Student: The target is a TOBE domain-containing protein from Rhodobacterales: MNFLSVTKTADRLMFGDGQSVAASGKLAELPNGNYMAGFRPNHLEIAKHSPDALEFTATLSVTEITGSETFVHLDHHGERWVGLIHGVHSLDIGKPITVHLDPSHVYIFGEDGRLFAPASYALAA
The starting antibody Fv is: VH: QVHLQQSGAELMKPGASVKISCKATGYTITDYFLEWVKQRPGHGLEWLGEILAIDGDTHYNEKFKGKATFTTDTSSNTAYMQLSSLTSEDSAVYYCSRGIEVGTLAYWGQGTSVTVSS VL: DIVMTQATPSIPVTPGESVSISCRSNKSLLLSNGNNQLYWFLQRPGQSPRLLIFRASNRASGVPDRFSGSGSGTAFTLRISRVEAADVGIYFCLQNLGLTPTFGAGTKLELK

Structure prediction before any mutation:
Amino acid sequence: MNFLSVTKTADRLMFGDGQSVAASGKLAELPNGNYMAGFRPNHLEIAKHSPDALEFTATLSVTEITGSETFVHLDHHGERWVGLIHGVHSLDIGKPITVHLDPSHVYIFGEDGRLFAPASYALAA
Amino acid sequence: QVHLQQSGAELMKPGASVKISCKATGYTITDYFLEWVKQRPGHGLEWLGEILAIDGDTHYNEKFKGKATFTTDTSSNTAYMQLSSLTSEDSAVYYCSRGIEVGTLAYWGQGTSVTVSS
Amino acid sequence: DIVMTQATPSIPVTPGESVSISCRSNKSLLLSNGNNQLYWFLQRPGQSPRLLIFRASNRASGVPDRFSGSGSGTAFTLRISRVEAADVGIYFCLQNLGLTPTFGAGTKLELK
């Protein structure tokens, strides 16, 4: 799972780059402070599939072939991310790439690793 | 007080399957990752993978994909690992552990010895 | 996979000595924020592993301050000052930077 530092401030989760999302439902009840947003590698995308998708610029550092899959390793402001991104063969190591993340796939963890909020589609179950 | 209690030692025949349990007390298993680790004499420790019990999301070490299967029963606060098609290579001590990522990774089960007779 | 190497399989010690245990990786574990994705564990005889150090230099809760971690990138050291009998066991390093976390083979600390 990839992690991203986030800050809860009143009714918003702040990503530190000017982006934010509304802290609704269970997220609205979180104390203000620092948290970790978590997401799986297969939810990082090069294409924007939703107007609500978060956008991040990260540096491609390594590619890793595991079985029949290709994984890319990214450095985003000192956080190590792994993505499963089709068509990545055209990307240059050491160059910035833009990736997108639908907020519905984000888990919220405390700094001690406790899960405070599952991905929003998991709350429906 | 966090505790992970594993099922007892297993003596198995080649080709069989075994299911190991890991019962959590002192916390709710849906709140954290649960990890599985293999320890063989002479081969050290190997990470098998993890499960997030809230939604059943899993990540396996590719080496053990198809060998190990993780499940949970949230009503009993228990995680399970099944090993299939047992060989002598599967003879080891298996641990469950709460989370390798973010925060303390301090809680390990006591281990479950699996012995596969030739 | 990232390969972790603990070149010394065993270190004999006398209680009260200070010792250092080395761990090397074949790829840098350093992120641009200065964190290294490197962890140290102790397994005492007949016990499960216990986390000692996270992110190369941070002591886990309840770990005595005579344990300290140092190093960066590809080379890391666990230092134990004033070794006690209870420190006997096998010390493992772990990387959590790659897709699959991997352990070193371990370094056994034994009494002379």
Where do they meet?

Tutor: The heavy chain covers target Met1, Arg40, Tyr107, Phe109 and the loop from Gly113 to Pro118. The light chain covers Phe71, Gly78 to Arg80, and Val82. Numbering is sequential along each chain, and residues not marked heavy or light are the target's. All structures and effects here are computed, with no experimental confirmation.

Student: The first step is heavy Thr58→His/light Leu97→Asp. The threonine has no steady contact; the CDR-L3 leucine packs against Arg80 and hydrogen-bonds to it through its backbone. How does that look for binding?

Tutor: Promising: predicted binding improves, making this the current lead. Heavy His58 makes no steady contact and light Asp97 only grazes Arg80, while light Gly98 gains a backbone hydrogen bond to Met1. An acid near arginine may help, but neither mutation is isolated.

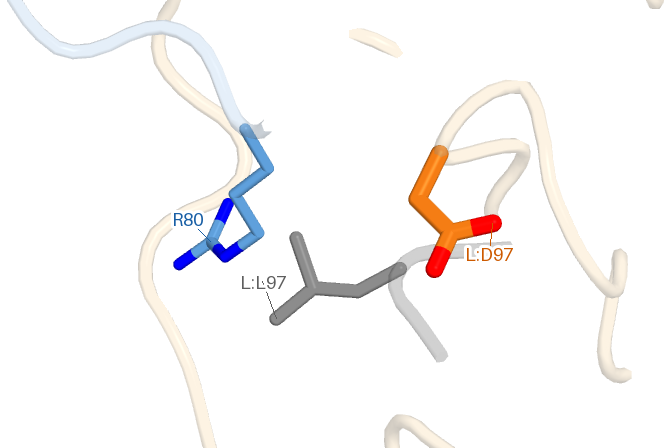
Light Leu97→Asp beside Arg80, with the old side chain gray, the new one orange and target residues blue. Throughout, dashed lines are the polar contacts of just the one model drawn; the discussion ignores those that don't recur across predictions.

Student: Heavy Ile54 in CDR-H2 touches Leu115 and Pro118; heavy Val102 in CDR-H3 touches Phe3 and Phe109. Is heavy Ile54→Val/Val102→Ser an upgrade?

Tutor: No, a predicted sidegrade, so the lead stays. The valine keeps both contacts and the serine keeps Phe3, suggesting a little trimming is tolerated.

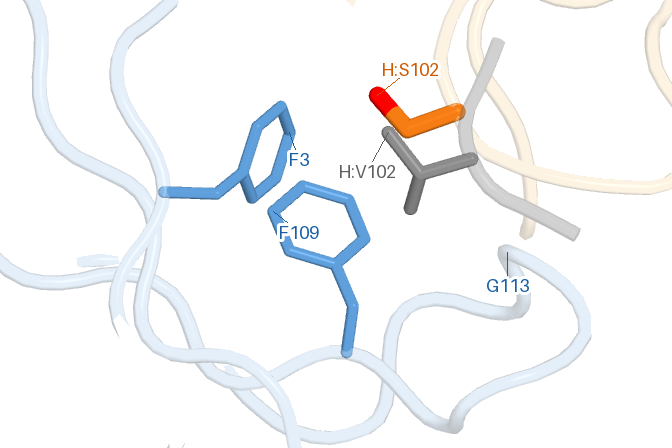
Heavy Val102→Ser with Phe3, Phe109 and Gly113.

Student: In CDR-H2, heavy Leu52 rests on Tyr107 and Phe109, and heavy Asp57 salt-bridges Arg40. Would heavy Leu52→Phe/Asp57→Glu bind weaker or stronger?

Tutor: Far weaker, the prediction says, with no reliable pose. Either larger side chain might crowd the site.

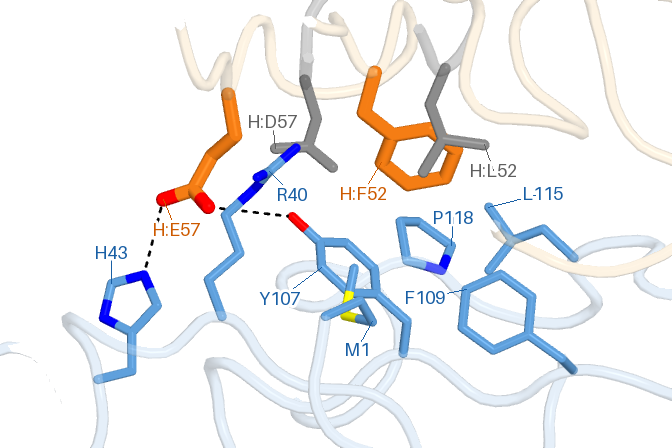
Heavy Leu52→Phe/Asp57→Glu near Arg40, Tyr107 and Phe109.

Student: In CDR-H1, heavy Asp31 shares a backbone hydrogen bond with Leu115, and heavy Tyr32 lies against Gly113 and Arg114. Does heavy Asp31→Tyr/Tyr32→Asn leave binding unchanged?

Tutor: No, predicted binding drops sharply, and the placement becomes uncertain. Removing both an acid and a ring beside Arg114 plausibly hurts.

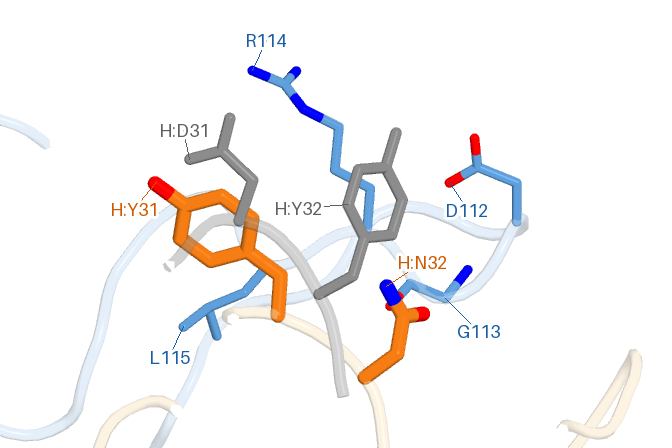
Heavy Asp31→Tyr/Tyr32→Asn with Gly113, Arg114 and Leu115.

Student: Heavy Phe33 contacts Met1 and Phe109, and light Gly98 has that bond to Met1. Explain whether heavy Phe33→Tyr/light Gly98→Ser gains or loses affinity.

Tutor: It loses predicted affinity. The tyrosine keeps both contacts, but the serine holds none. The hydroxyl may suit these nonpolar neighbors poorly, or CDR-L3 may need glycine's flexibility.

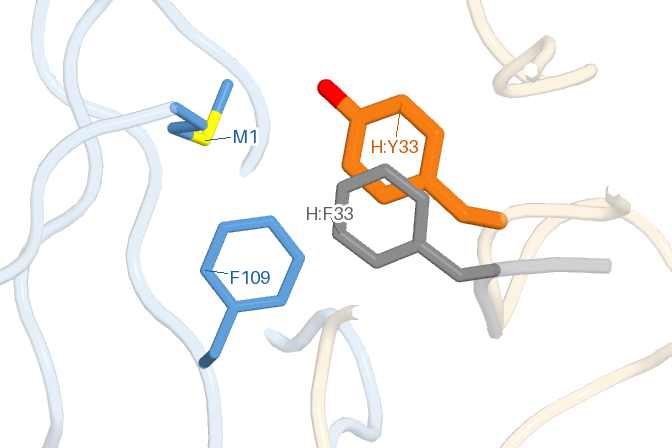
Heavy Phe33→Tyr with Met1 and Phe109.

Student: Heavy Thr30 brushes Leu115, which heavy Ile54 packs against along with Pro118. How does heavy Thr30→Asp/Ile54→Leu look?

Tutor: Very poor; modelled binding deteriorates greatly, and no dependable pose emerges. Charge beside Leu115 could be responsible, as could losing the beta branch that isoleucine and valine share.

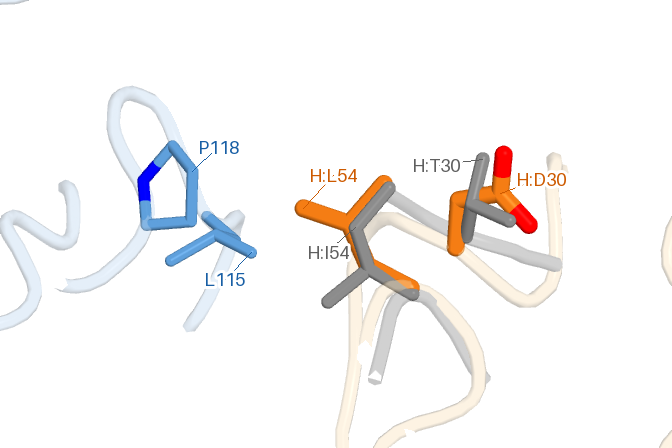
Heavy Thr30→Asp/Ile54→Leu with Leu115 and Pro118.

Student: In CDR-H3, heavy Ile100 skims Glu111 to Gly113, while heavy Glu101 touches Asp112 and shares a backbone hydrogen bond with it. Is heavy Ile100→Gly/Glu101→Arg an upgrade?

Tutor: Yes, a predicted upgrade and the new lead. The glycine has no steady contact, while the arginine reaches Phe3 and salt-bridges Glu79. Removing an acid beside Asp112 may help, or glycine may relax the loop.

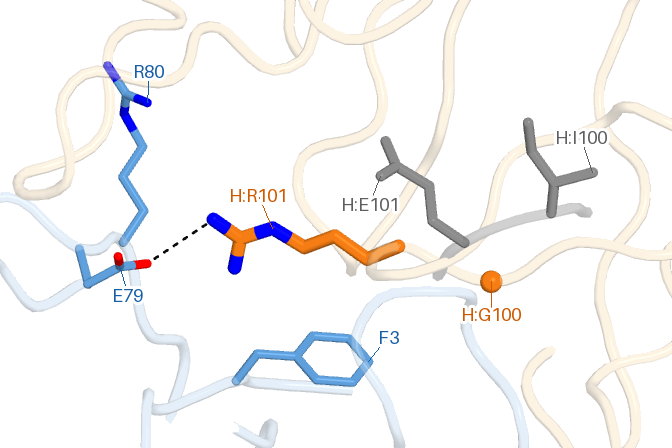
Heavy Ile100→Gly/Glu101→Arg with Phe3, Glu79 and Arg80, the old binder overlaid on the new pose.

Student: Heavy His59→Lys/Arg101→Ile replaces that arginine and a histidine barely reaching Arg40. Weaker or stronger?

Tutor: Probably neither; the predictions are roughly equal, and the lead stays. The lysine remains peripheral, and the isoleucine keeps Phe3 without the salt bridge, so that bridge seems dispensable.

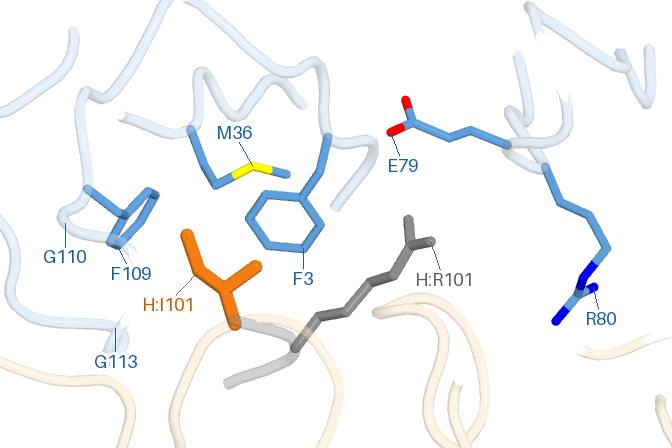
Heavy Arg101→Ile with Phe3, Glu79 and neighboring residues.

Student: In CDR-L1, light Leu30 grazes Gly78, and light Ser32 hydrogen-bonds to the His77 backbone. Does light Leu30→Val/Ser32→Tyr leave binding unchanged?

Tutor: Yes, essentially unchanged in the prediction, so it is not kept. The tyrosine packs against His77 and bonds to the Gly16 and His77 backbones, but light Gly98 loses its bond to Met1. The changes may cancel.

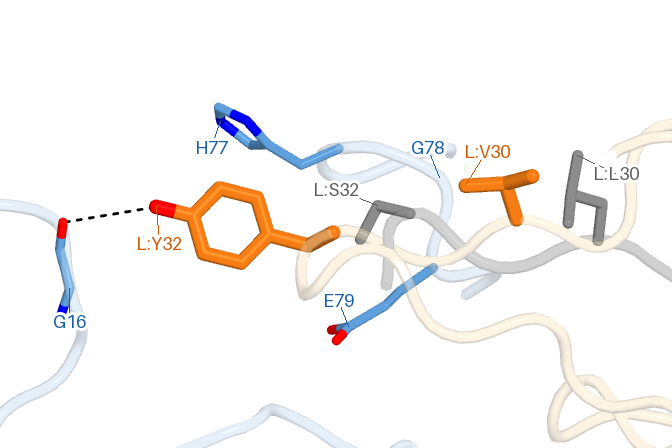
Light Leu30→Val/Ser32→Tyr with Gly16, His77 and Gly78.

Student: Heavy Ile54→Gly/Asp57→Glu alters the residue covering Leu115 and Pro118 and the one paired with Arg40. Does it gain or lose affinity?

Tutor: It loses a great deal of predicted affinity, with no trustworthy pose. Glycine removes nonpolar packing, but this glutamate has now appeared in two large losses, so either could be responsible.

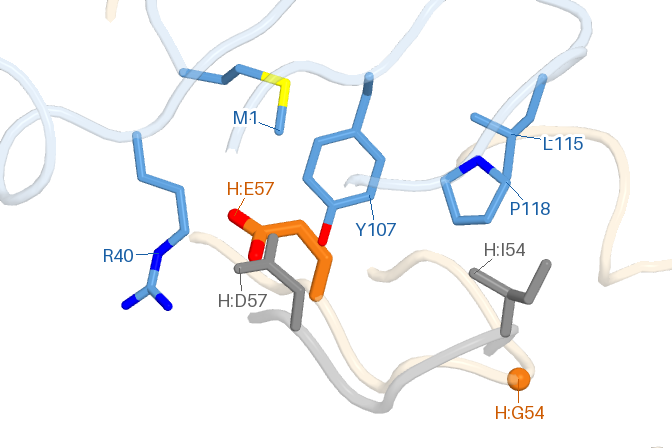
Heavy Ile54→Gly/Asp57→Glu with Arg40, Leu115 and Pro118.

Student: How does heavy Tyr32→Asn/light Gly98→Phe look? It replaces the ring against Gly113 and Arg114 and the glycine bonded to Met1.

Tutor: Poor; computed binding deteriorates and the pose shifts. The asparagine bonds to the Gly113 backbone and the phenylalanine meets His73, but light Leu99 loses Val82. The new contacts apparently fail to replace the old packing.

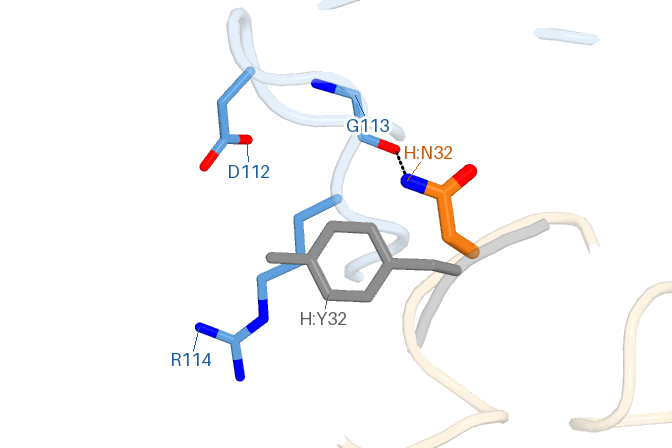
Heavy Tyr32→Asn with Asp112, Gly113 and Arg114.

Student: Light Leu30 hardly touches Gly78, and light Leu99 in CDR-L3 sits on Val82. Is light Leu30→Phe/Leu99→Met an upgrade?

Tutor: Yes, a predicted upgrade that becomes the current lead. In a shifted pose, light Phe30 hydrogen-bonds to Arg80 through its backbone, light Asp97 salt-bridges Arg80, and light Met99 reaches Pro41, Phe71 and Val82. Flexible methionine may fill that nonpolar patch better, though its share is unknown.

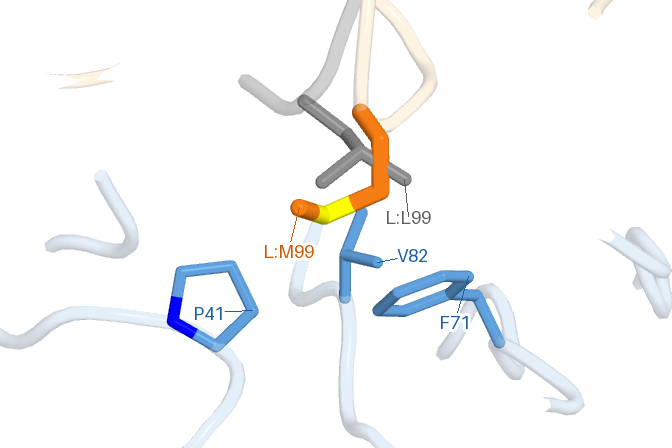
Light Leu99→Met with Pro41, Phe71 and Val82, the old binder overlaid on the new pose.

Student: Heavy Thr30 just reaches Leu115, while light Leu31 nestles against Asp75, Gly78 and Arg80. Would heavy Thr30→His/light Leu31→Phe bind weaker or stronger?

Tutor: Much weaker, by prediction, and the pose is unresolved. The phenylalanine may be too bulky, although both replacements of heavy Thr30 accompany large losses.

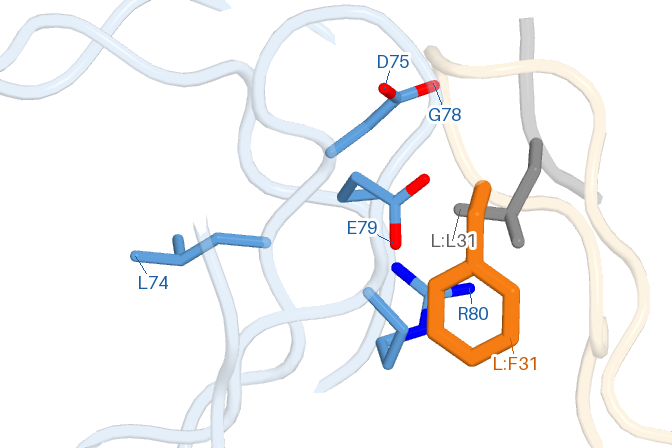
Light Leu31→Phe with Asp75, Gly78 and Arg80, the variant overlaid on the earlier pose.

Student: Heavy Leu52 packs against Tyr107, and light Leu29 skims Arg80. Does heavy Leu52→Val/light Leu29→Ala leave binding unchanged?

Tutor: No, predicted binding falls steeply. The valine keeps Tyr107 and the alanine has no steady contact. The pose moves, pulling heavy Ile54 off Leu115 and light Leu31 off Asp75, so the leucines may brace their loops.

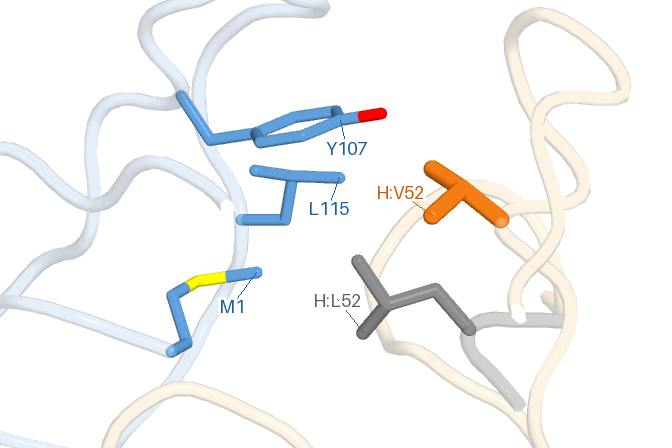
Heavy Leu52→Val with Met1, Tyr107 and Leu115.

Student: Heavy Leu52→Gln/Ile54→Val changes the residues on Tyr107 and on Leu115 and Pro118. Does it gain or lose affinity?

Tutor: The predicted loss is large. The valine keeps its contacts, but the glutamine leaves Tyr107, and light Asp97 loses Arg80. Since this valine was tolerated earlier, the polar glutamine is the likelier cause.

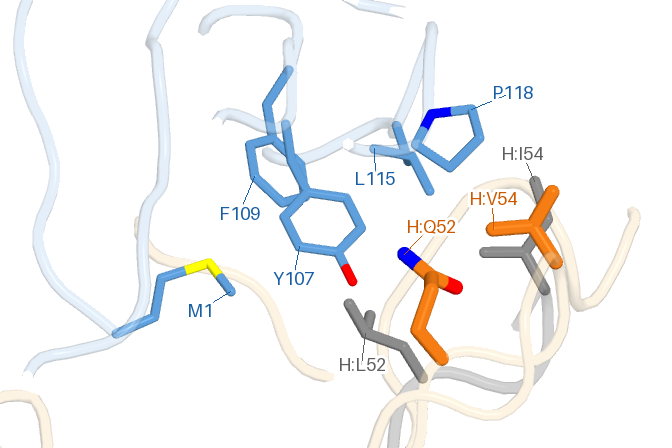
Heavy Leu52→Gln/Ile54→Val with Tyr107, Phe109, Leu115 and Pro118.

Student: Heavy Asp31 now salt-bridges Arg114 besides bonding to Leu115, and heavy Arg101 no longer has a steady contact. How does heavy Asp31→Glu/Arg101→Asn look?

Tutor: Unfavorable; modelled binding worsens. The glutamate keeps those contacts and the asparagine touches Phe3, while light Phe30 loses its bond to Arg80. The local contacts don't explain the loss.

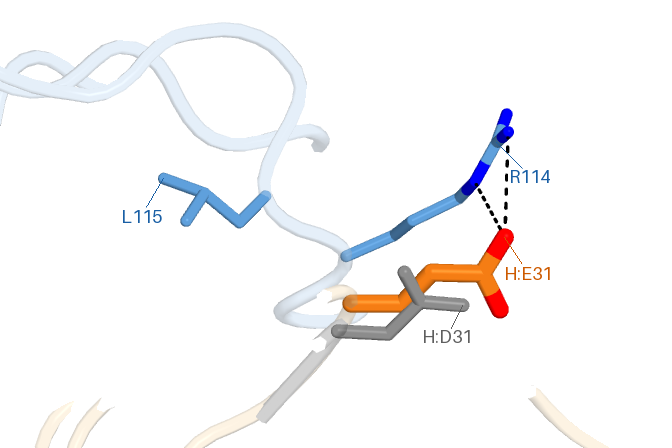
Heavy Asp31→Glu with Arg114 and Leu115.

Student: Heavy Glu50 in CDR-H2 salt-bridges Arg40, and light Asn33 touches Gly78 and bonds to its backbone. Is heavy Glu50→His/light Asn33→Thr an upgrade?

Tutor: No, a predicted downgrade. The histidine offers Arg40 only a hydrogen bond, and the threonine leaves Gly78, merely brushing Ser5. Either lost interaction could account for it.

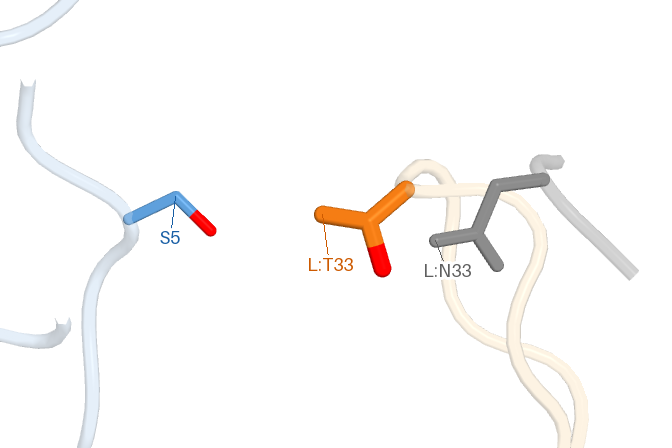
Light Asn33→Thr with Ser5, the old binder overlaid on the new pose.

Student: Which design comes out best?

Tutor: The one carrying heavy Thr58→His/Ile100→Gly/Glu101→Arg and light Leu30→Phe/Leu97→Asp/Leu99→Met. Its interface is confidently modelled, and it is predicted to bind far better than the start: VH: QVHLQQSGAELMKPGASVKISCKATGYTITDYFLEWVKQRPGHGLEWLGEILAIDGDHHYNEKFKGKATFTTDTSSNTAYMQLSSLTSEDSAVYYCSRGGRVGTLAYWGQGTSVTVSS VL: DIVMTQATPSIPVTPGESVSISCRSNKSLFLSNGNNQLYWFLQRPGQSPRLLIFRASNRASGVPDRFSGSGSGTAFTLRISRVEAADVGIYFCLQNDGMTPTFGAGTKLELK

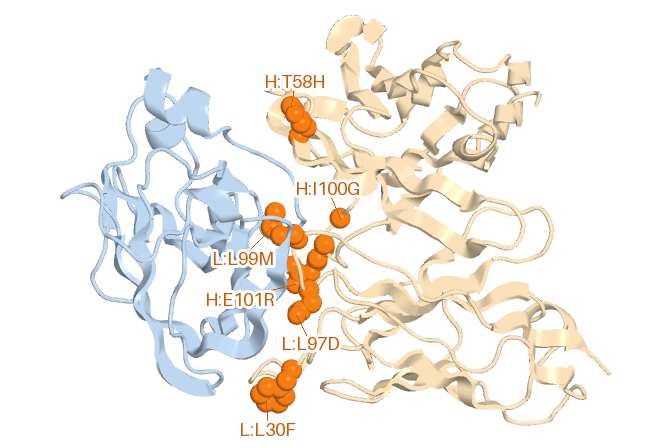
The final complex, target pale blue and binder pale orange, with changed side chains as orange spheres.

Student: What does this target want from a binder?

Tutor: The predictions favor acids facing its arginines: heavy Asp31 at Arg114, heavy Glu50 and Asp57 at Arg40, and light Asp97 at Arg80. They favor well-fitted packing: heavy Tyr32 on Gly113 and Arg114, heavy Phe33 on Met1 and Phe109, heavy Leu52 on Tyr107, isoleucine or valine at heavy 54 on Leu115 and Pro118, and light Met99 on Pro41, Phe71 and Val82. Light Leu31 and Asn33 hold the Gly78 loop, while light 32 and heavy 102 appear more forgiving.

The predictions argue against replacing heavy Thr30, Tyr32, Leu52 or light Gly98, lengthening heavy Asp31 or Asp57, or enlarging light Leu31. Because the mutations come in pairs, each single-position preference remains an inference.